# Shaping a minibinder to the BYS1 domain protein

The binder covers a patch of strands and bordering loops on the BYS1 domain protein of Ophiocordyceps australis, a surface of mixed nonpolar and polar side chains. Every structure and binding outcome here is computed, not measured.

Target: MVLFSLGLVVTAAAATAAHGTSVDKSNNKGFGYAQVVNECDFQLTVYSVGQFQRGPFYVETGSTWAEQMWRDPVAGGIAIKVLPKNNESDALGGAHTVFAYNANQPEGNLNYDLTNVFKPDVFAGHAMEMRAGPGCPVVYWPEGHATQSAGRACQGGVTSNLTLTICKDFD

Starting binder, 64 residues: MSTEELLKKIKEEAERLKKENKPAAFKAVFLGYLEQIYKKNPYGLSEEEEKLEEEILKIIEEFK

Modelled complex:
């Protein structure tokens, strides 16, 4: 991570984003965090993609990656790429899960979605749950892939966390 | 995989995402593909890579 622009670093970029950092003045004060919780027994690789792709971030078993939600002025929303360790995560055309959000202003509405891009489904056989704030719709994939469209919206949802849990309920 | 095969995969996924009316940041997925191309080719693109770039840029322009 030699240069930095946004999001230095950090972290789990979350720690940096939690400060409402210097390079992004998207007016996201008070926004919740997008989180990836790893309940698998293997490492995850995470990228946060807007105009630029940030990462890789490595998420160990039992750990959480997070970033304060924000609005990229070029992309509009953010696509978080999630892969199990040992995939060719940087290969163009490589399979991955996308956990995406659009944190809208000034209304504070949150749009969020989950999809697998390219085959094979990288978390096939592993339950996944995407959950926003209280009262917001929940998406649950017991086998790691959609059976119906996963796009959801929640009025006022930007002030609560948006959480993707991989290997949900698997001890 | 050939550049032609890769472009076919990317276009098919773009069509699926558009057909499913995905409300979140799927433009960012394709912006990320551009960055992967530039990262692999910091000193310039081949003719085939320029075609790939051009087609991904068209896809990006179709998202709002």
């Amino acid at each position: 991570m030699v240069l930095f622009s946004l999001g230095l670093v950090v972290t789990a970029a979350a720690a940096t984003a939690a400060h409402g950092t210097s390079v992004d003045k998207s007016n996201n004060k008070g926004f919740g965090y997008a989180q990836v919780v790893n309940e698998c027994d293997f490492q995850l690789t995470v990228y946060s993609v807007g105009q630029f792709q940030r990462g890789p971030f490595y998420v160990e078993t039992g750990s959480t990656w997070a970033e304060q939600m924000w609005r990229d002025p070029v992309a509009g929303g953010i696509a978080i790429k999630v892969l199990p360790k040992n995939n060719e995560s940087d290969a163009l055309g490589g399979a991955h899960t996308v956990f995406a959000y659009n944190a809208n202003q000034p209304e504070g509405n949150l749009n969020y979605d989950l999809t697998n891009v390219f085959k094979p489904d990288v978390f096939a056989g592993h339950a996944m749950e995407m959950r926003a704030g209280p009262g917001c719709p929940v998406v649950y994939w017991p086998e790691g892939h959609a059976t119906q469209s996963a796009g959801r919206a929640c009025q006022g949802g930007v002030t609560s966390n948006l959480t993707l849990t991989i290997c949900k309920d698997f001890d | 995989m050939s550049t032609e095969e890769l472009l076919k995969k990317i276009k098919e996924e773009a069509e699926r995402l558009k057909k499913e009316n995905k409300p979140a940041a799927f433009k960012a997925v394709f912006l990320g593909y551009l960055e992967q191309i530039y990262k692999k080719n910091p000193y310039g693109l081949s003719e085939e890579e320029e075609k790939l770039e051009e087609e991904i840029l068209k896809i990006i322009e179709e998202f709002k």

Each candidate carries substitutions in the binder and is compared with the parent, the best design so far.

## E35->D

Can the E35->D candidate out-bind the parent?

Result: Yes, by a large predicted margin. In helix 2, aspartate keeps glutamate's packing on target F52 and its hydrogen bond to the target's Q53 backbone. Binder L31 gains target Q51 and V74, and binder Q36 gains target Q53, suggesting that the shorter side chain lets the helix settle closer. This becomes the parent.

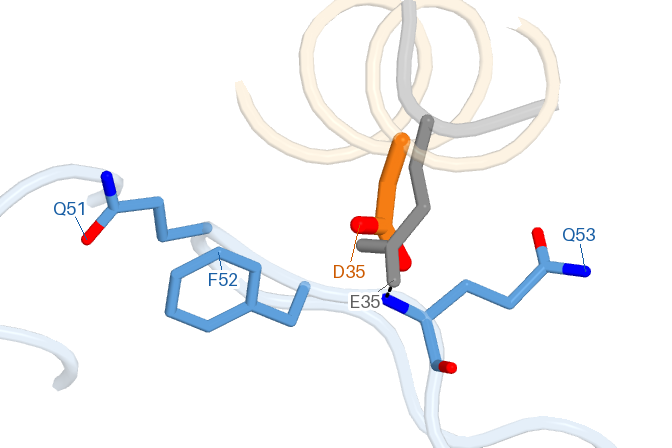
E35->D beside target Q51, F52 and Q53, with the old side chain gray, the new one orange and target residues blue. Dashes in these pictures mark polar contacts in a single prediction; the text counts only contacts that most of the models share.

## Y33->L

Does Y33->L improve binding?

Result: No, predicted binding stays about the same. This helix 2 position keeps target L92 but loses H96 and F118. Binder I10 picks up target F118, perhaps compensating for the missing ring. The parent stays.

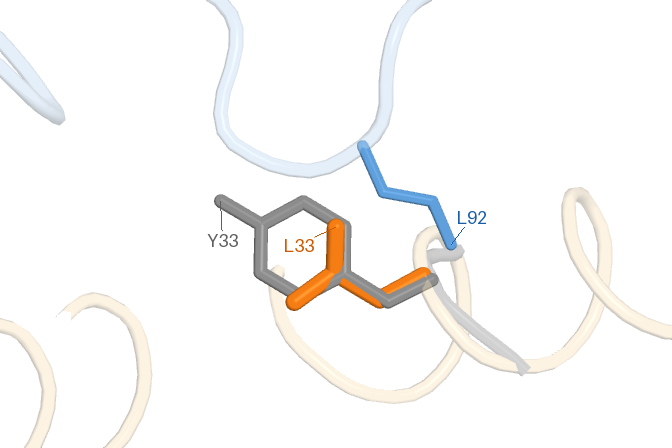
Y33->L near target L92, with the old binder laid onto the new pose.

## Y33->F and K58->E

Would Y33->F with K58->E make binding worse or better?

Result: Neither, as modelled, so both are dropped. Phenylalanine keeps target L92 and F118 but loses H96, suggesting that the tyrosine hydroxyl is dispensable. Binder position 58, in helix 3, makes no lasting contact with either charge.

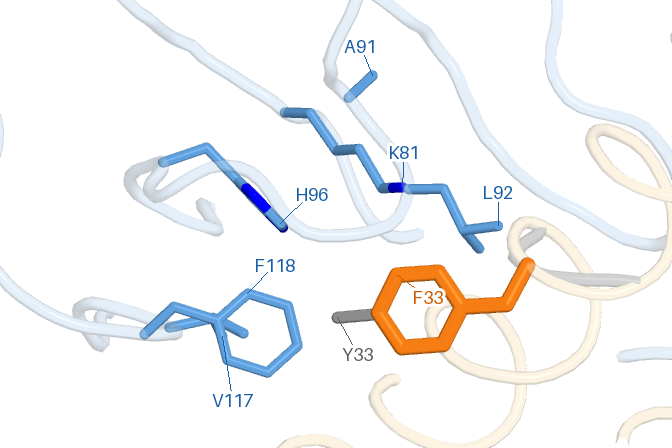
Y33->F among target L92, H96 and F118.

## L52->R

Is the L52->R candidate going to bind worse?

Result: No, it is predicted to bind about equally. In helix 3, arginine rests against target L92, which leucine only grazes. The binder shifts, trading some contacts for others, and the parent stays.

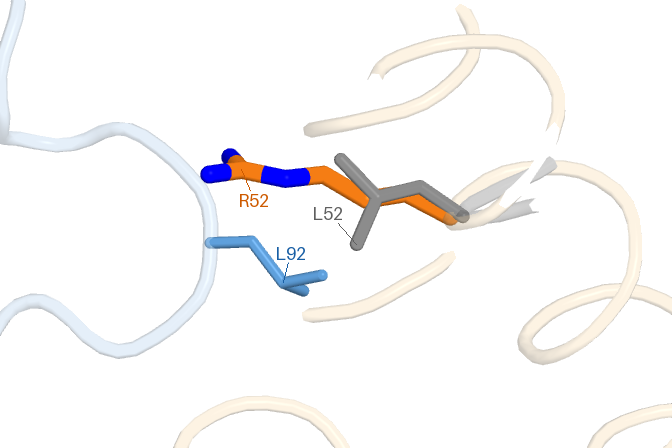
L52->R near target L92, with the old binder laid onto the new pose.

## L6->A

What is the expected outcome of L6->A?

Result: Probably diminished binding. Leucine in helix 1 packs against target L92, which alanine hardly reaches, so the likely cost is lost nonpolar contact. Binder Y33 also loses target H96. L6 is retained.

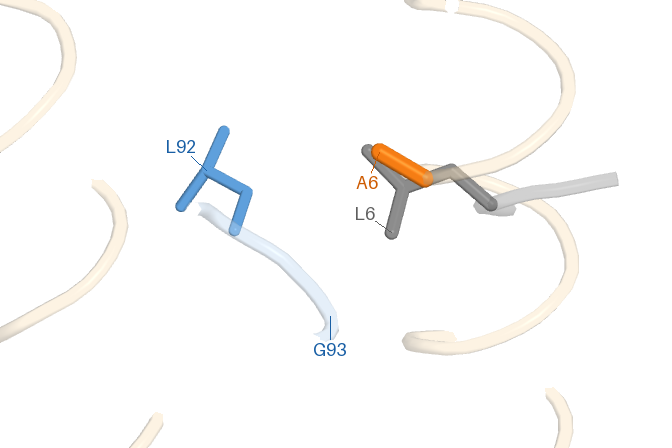
L6->A beside target L92 and G93.

## D35->E and K40->M

Can D35->E with K40->M out-bind the parent?

Result: No, it falls far short in the prediction. Glutamate lacks aspartate's hydrogen bond to the target's Q53 backbone, and binder L31 loses target Q51 and V74. Binder position 40, in helix 2, only brushes the target either way. Undoing the earlier shortening is the likelier cause, and neither substitution is kept.

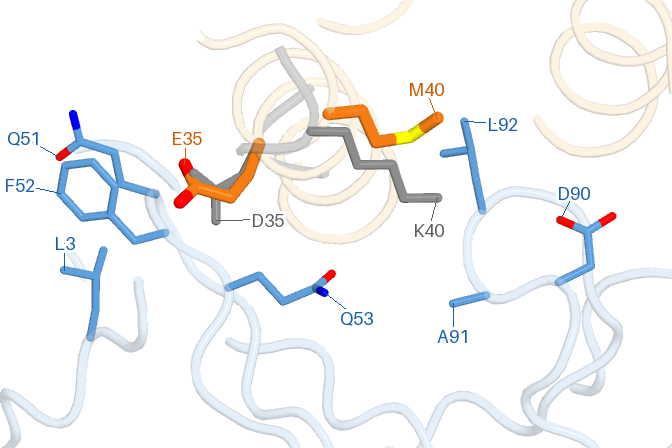
D35->E and K40->M near target F52, Q53, A91 and L92.

## V29->I and Y33->F

Do V29->I and Y33->F together improve binding?

Result: Yes, predicted binding goes up. Both helix 2 positions keep their target partners: V98 for isoleucine, and L92, H96 and F118 for phenylalanine. The binder's A24 backbone gains a hydrogen bond to target D113, while binder R16 loses one to target T115. Isoleucine may fill the nonpolar space better, but it is never tested alone. Both are carried forward.

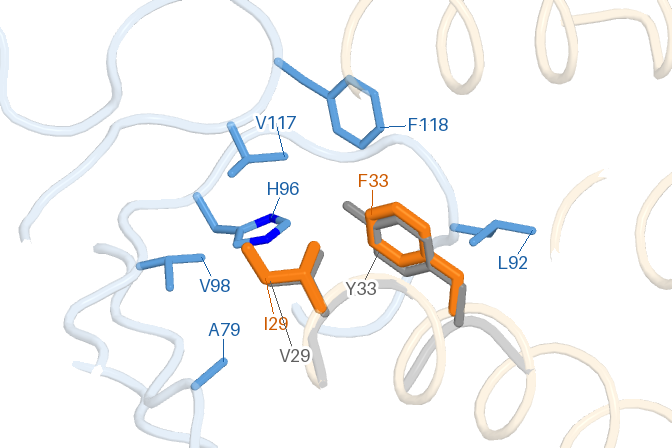
V29->I and Y33->F near target L92, H96, V98 and F118.

## L6->H and A28->Y

Would L6->H with A28->Y make binding worse or better?

Result: Far worse, as modelled. Histidine still meets target L92. In helix 2, tyrosine trades alanine's contact with target G50 for A75 and G77, hydrogen bonding to the A75 backbone. The binder shifts and its A24 loses target A100, Y101 and N111, possibly because the ring is too bulky. Both are dropped.

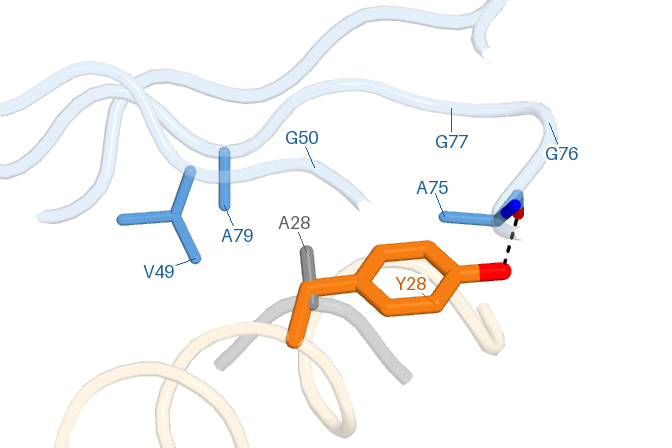
A28->Y beside target G50, A75 and G77.

## E20->M and L52->K

Is the candidate with E20->M and L52->K going to bind worse?

Result: Yes, far worse by prediction. Binder position 20, in helix 1, goes from skimming target S149 to skimming T115, while lysine loses leucine's faint touch on target L92. Binder A24 loses target A100 and Y101, but the substituted residues' own contacts do not explain so large a drop. The parent stays.

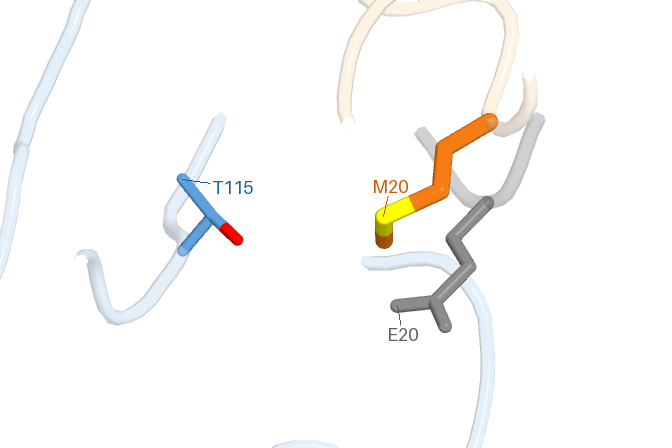
E20->M near target T115.

## A28->P and Q36->E

What is the expected outcome of A28->P with Q36->E?

Result: Probably unchanged binding. Proline leaves target G50 for A75, G77, I78 and A79. In helix 2, glutamate turns a hydrogen bond with target K81 into a salt bridge but loses another to the target's D90 backbone. Gains and losses may cancel, and neither substitution is kept.

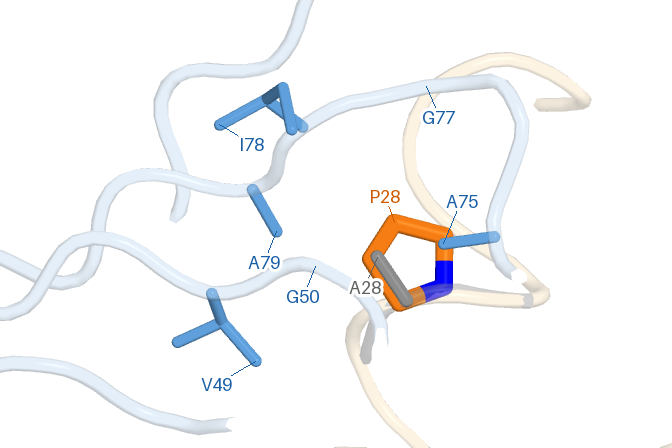
A28->P among target G50, A75, G77, I78 and A79.

## K22->H, A24->T and L31->Y

Can K22->H, A24->T and L31->Y together out-bind the parent?

Result: Yes, they are predicted to. In the binder's loop, lysine scarcely meets target D113, whereas histidine hydrogen bonds to it and packs against target T115. Threonine adds target N102 to A100, Y101 and N111, though alanine's backbone bond to D113 goes. In helix 2, tyrosine keeps leucine's target partners Q51, V74 and A75. A closer loop fit is plausible, but no substitution is isolated. All three enter the parent.

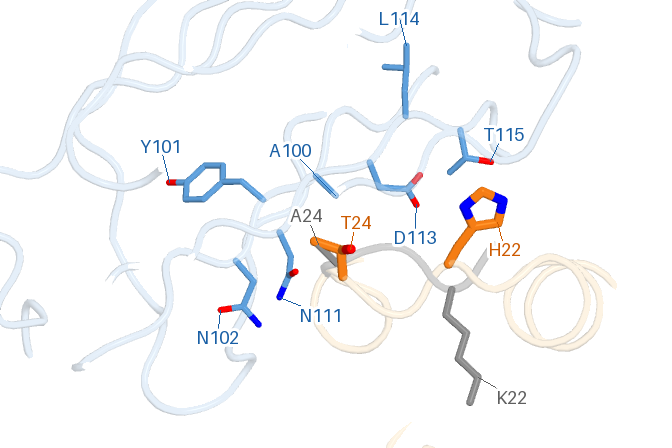
K22->H and A24->T near target A100, N102, D113 and T115.

## Y31->W

Does Y31->W improve binding?

Result: No, predicted binding holds about level. Tryptophan covers the same target residues, Q51, V74 and A75, so the larger ring apparently finds nothing more to grip. Y31 stays.

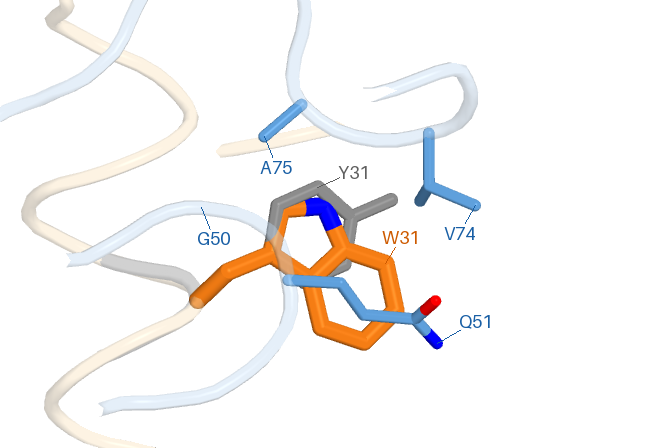
Y31->W against target Q51, V74 and A75.

## K9->D, E13->R and A28->S

Would K9->D, E13->R and A28->S make binding worse or better?

Result: Much worse, as modelled. In helix 1, aspartate loses lysine's hydrogen bond to the target's G93 backbone, and arginine leaves target F118 to bond with the N116 backbone. Binder R16 loses its bonds to target T115 and N116. Serine trades target G50 for a bond to the G77 backbone. The charge reversals may disrupt helix 1's anchoring, though blame cannot be divided. None is kept.

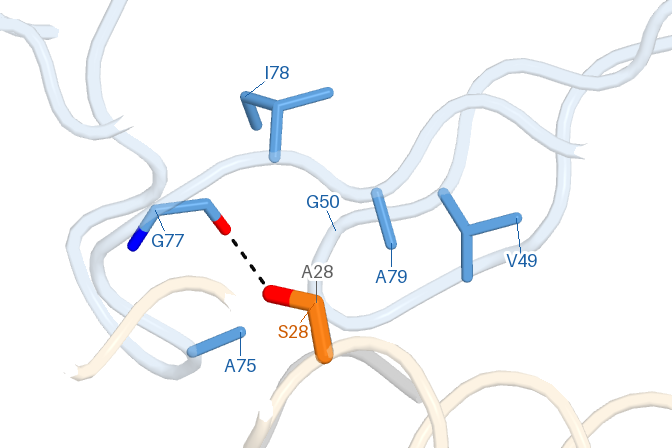
A28->S beside target G50, G77 and I78.

## R16->K, E20->D and T24->N

Is the candidate with R16->K, E20->D and T24->N going to bind worse?

Result: Yes, worse by prediction. Lysine preserves arginine's bonds to target T115 and N116. Aspartate, unlike the detached glutamate, bonds to target S149 but sits near the like-charged D113. Asparagine gives up threonine's packing, just grazing target N102, and binder H22 loses its bond to target D113. Repulsion and a loosened loop may both contribute. The parent stays.

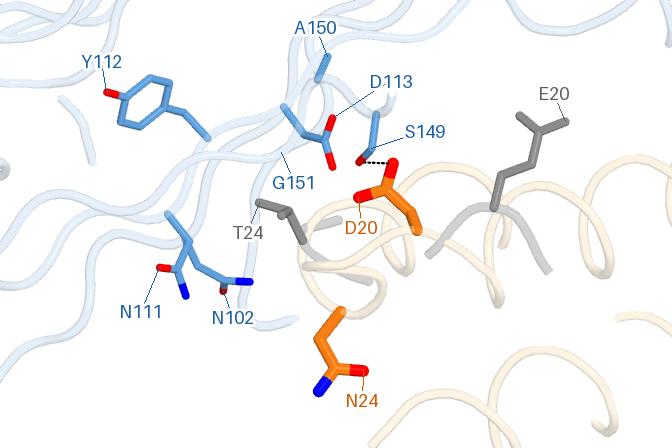
E20->D and T24->N near target N102, D113 and S149.

## I10->P and E13->Q

What is the expected outcome of I10->P with E13->Q?

Result: Probably weaker binding. Proline moves from target L92 to F118, and glutamine keeps glutamate's packing but loses the bond to the target's F118 backbone. Binder L6 and K9 lose target L92 and G93 respectively, as might follow if proline distorts helix 1. Both are dropped.

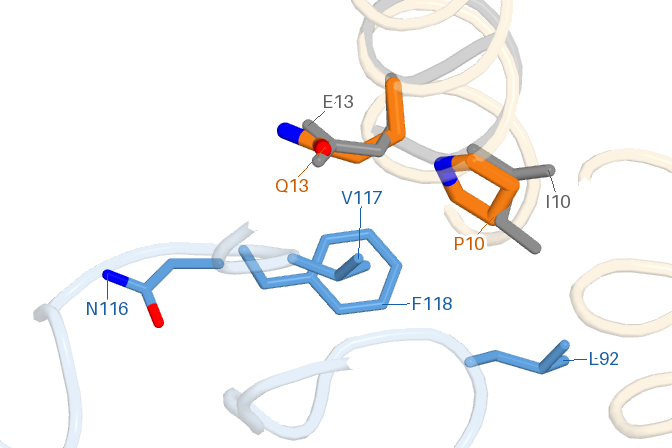
I10->P and E13->Q near target L92, V117 and F118.

## E13->L, A28->L and F33->G

Can E13->L, A28->L and F33->G together out-bind the parent?

Result: No, predicted binding falls far short. Binder L13 cannot hydrogen bond through its side chain to target F118, and glycine all but abandons target L92 and F118. Binder L28 touches more of the target, yet binder T24 loses target Y101, N102 and N111. Crowding at one site and a cavity at another could both matter. None is kept.

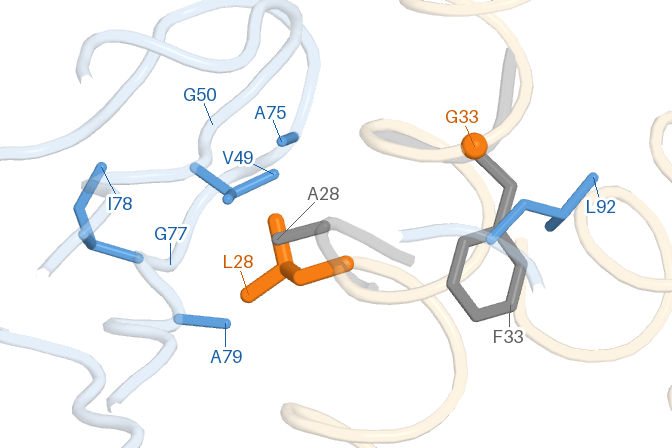
A28->L and F33->G near target G50, A75, I78 and L92.

## What the target wants

The best design combines E35->D, V29->I, Y33->F, K22->H, A24->T and L31->Y. It is predicted to bind far better than the start, with a confidently modelled interface.

Final binder: MSTEELLKKIKEEAERLKKENHPTAFKAIFYGFLDQIYKKNPYGLSEEEEKLEEEILKIIEEFK

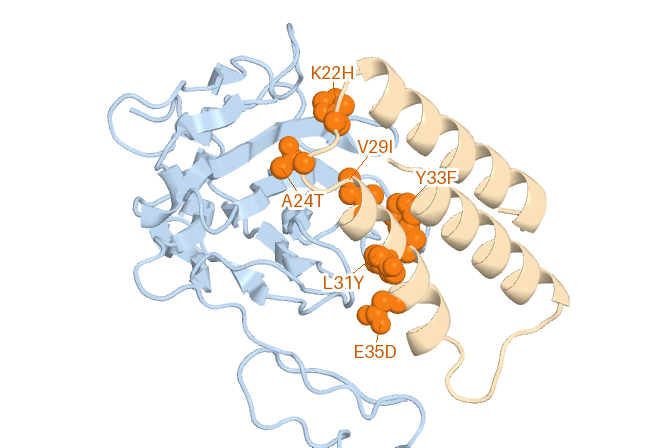
The final complex, target pale blue and binder pale orange, with side chains that differ from the start as orange spheres.

The predictions most clearly favor short aspartate at binder position 35, beside target F52 and Q53. They also favor nonpolar cover for target L92, F118 and V98, supplied by binder L6, I10, F33 and I29. Leucine is tolerated at binder position 33, and tryptophan adds nothing over tyrosine at 31.

On evidence from combined substitutions, they favor binder H22 and T24 against the target strands bearing D113 and A100, with binder K9, E13 and R16 hydrogen bonding to the target backbone.

The predictions disfavor trimming binder L6 to alanine. Less certainly, they argue against tyrosine or leucine at binder position 28, proline at 10, glycine at 33, charge reversals at 9 and 13, and an acidic side chain near target D113.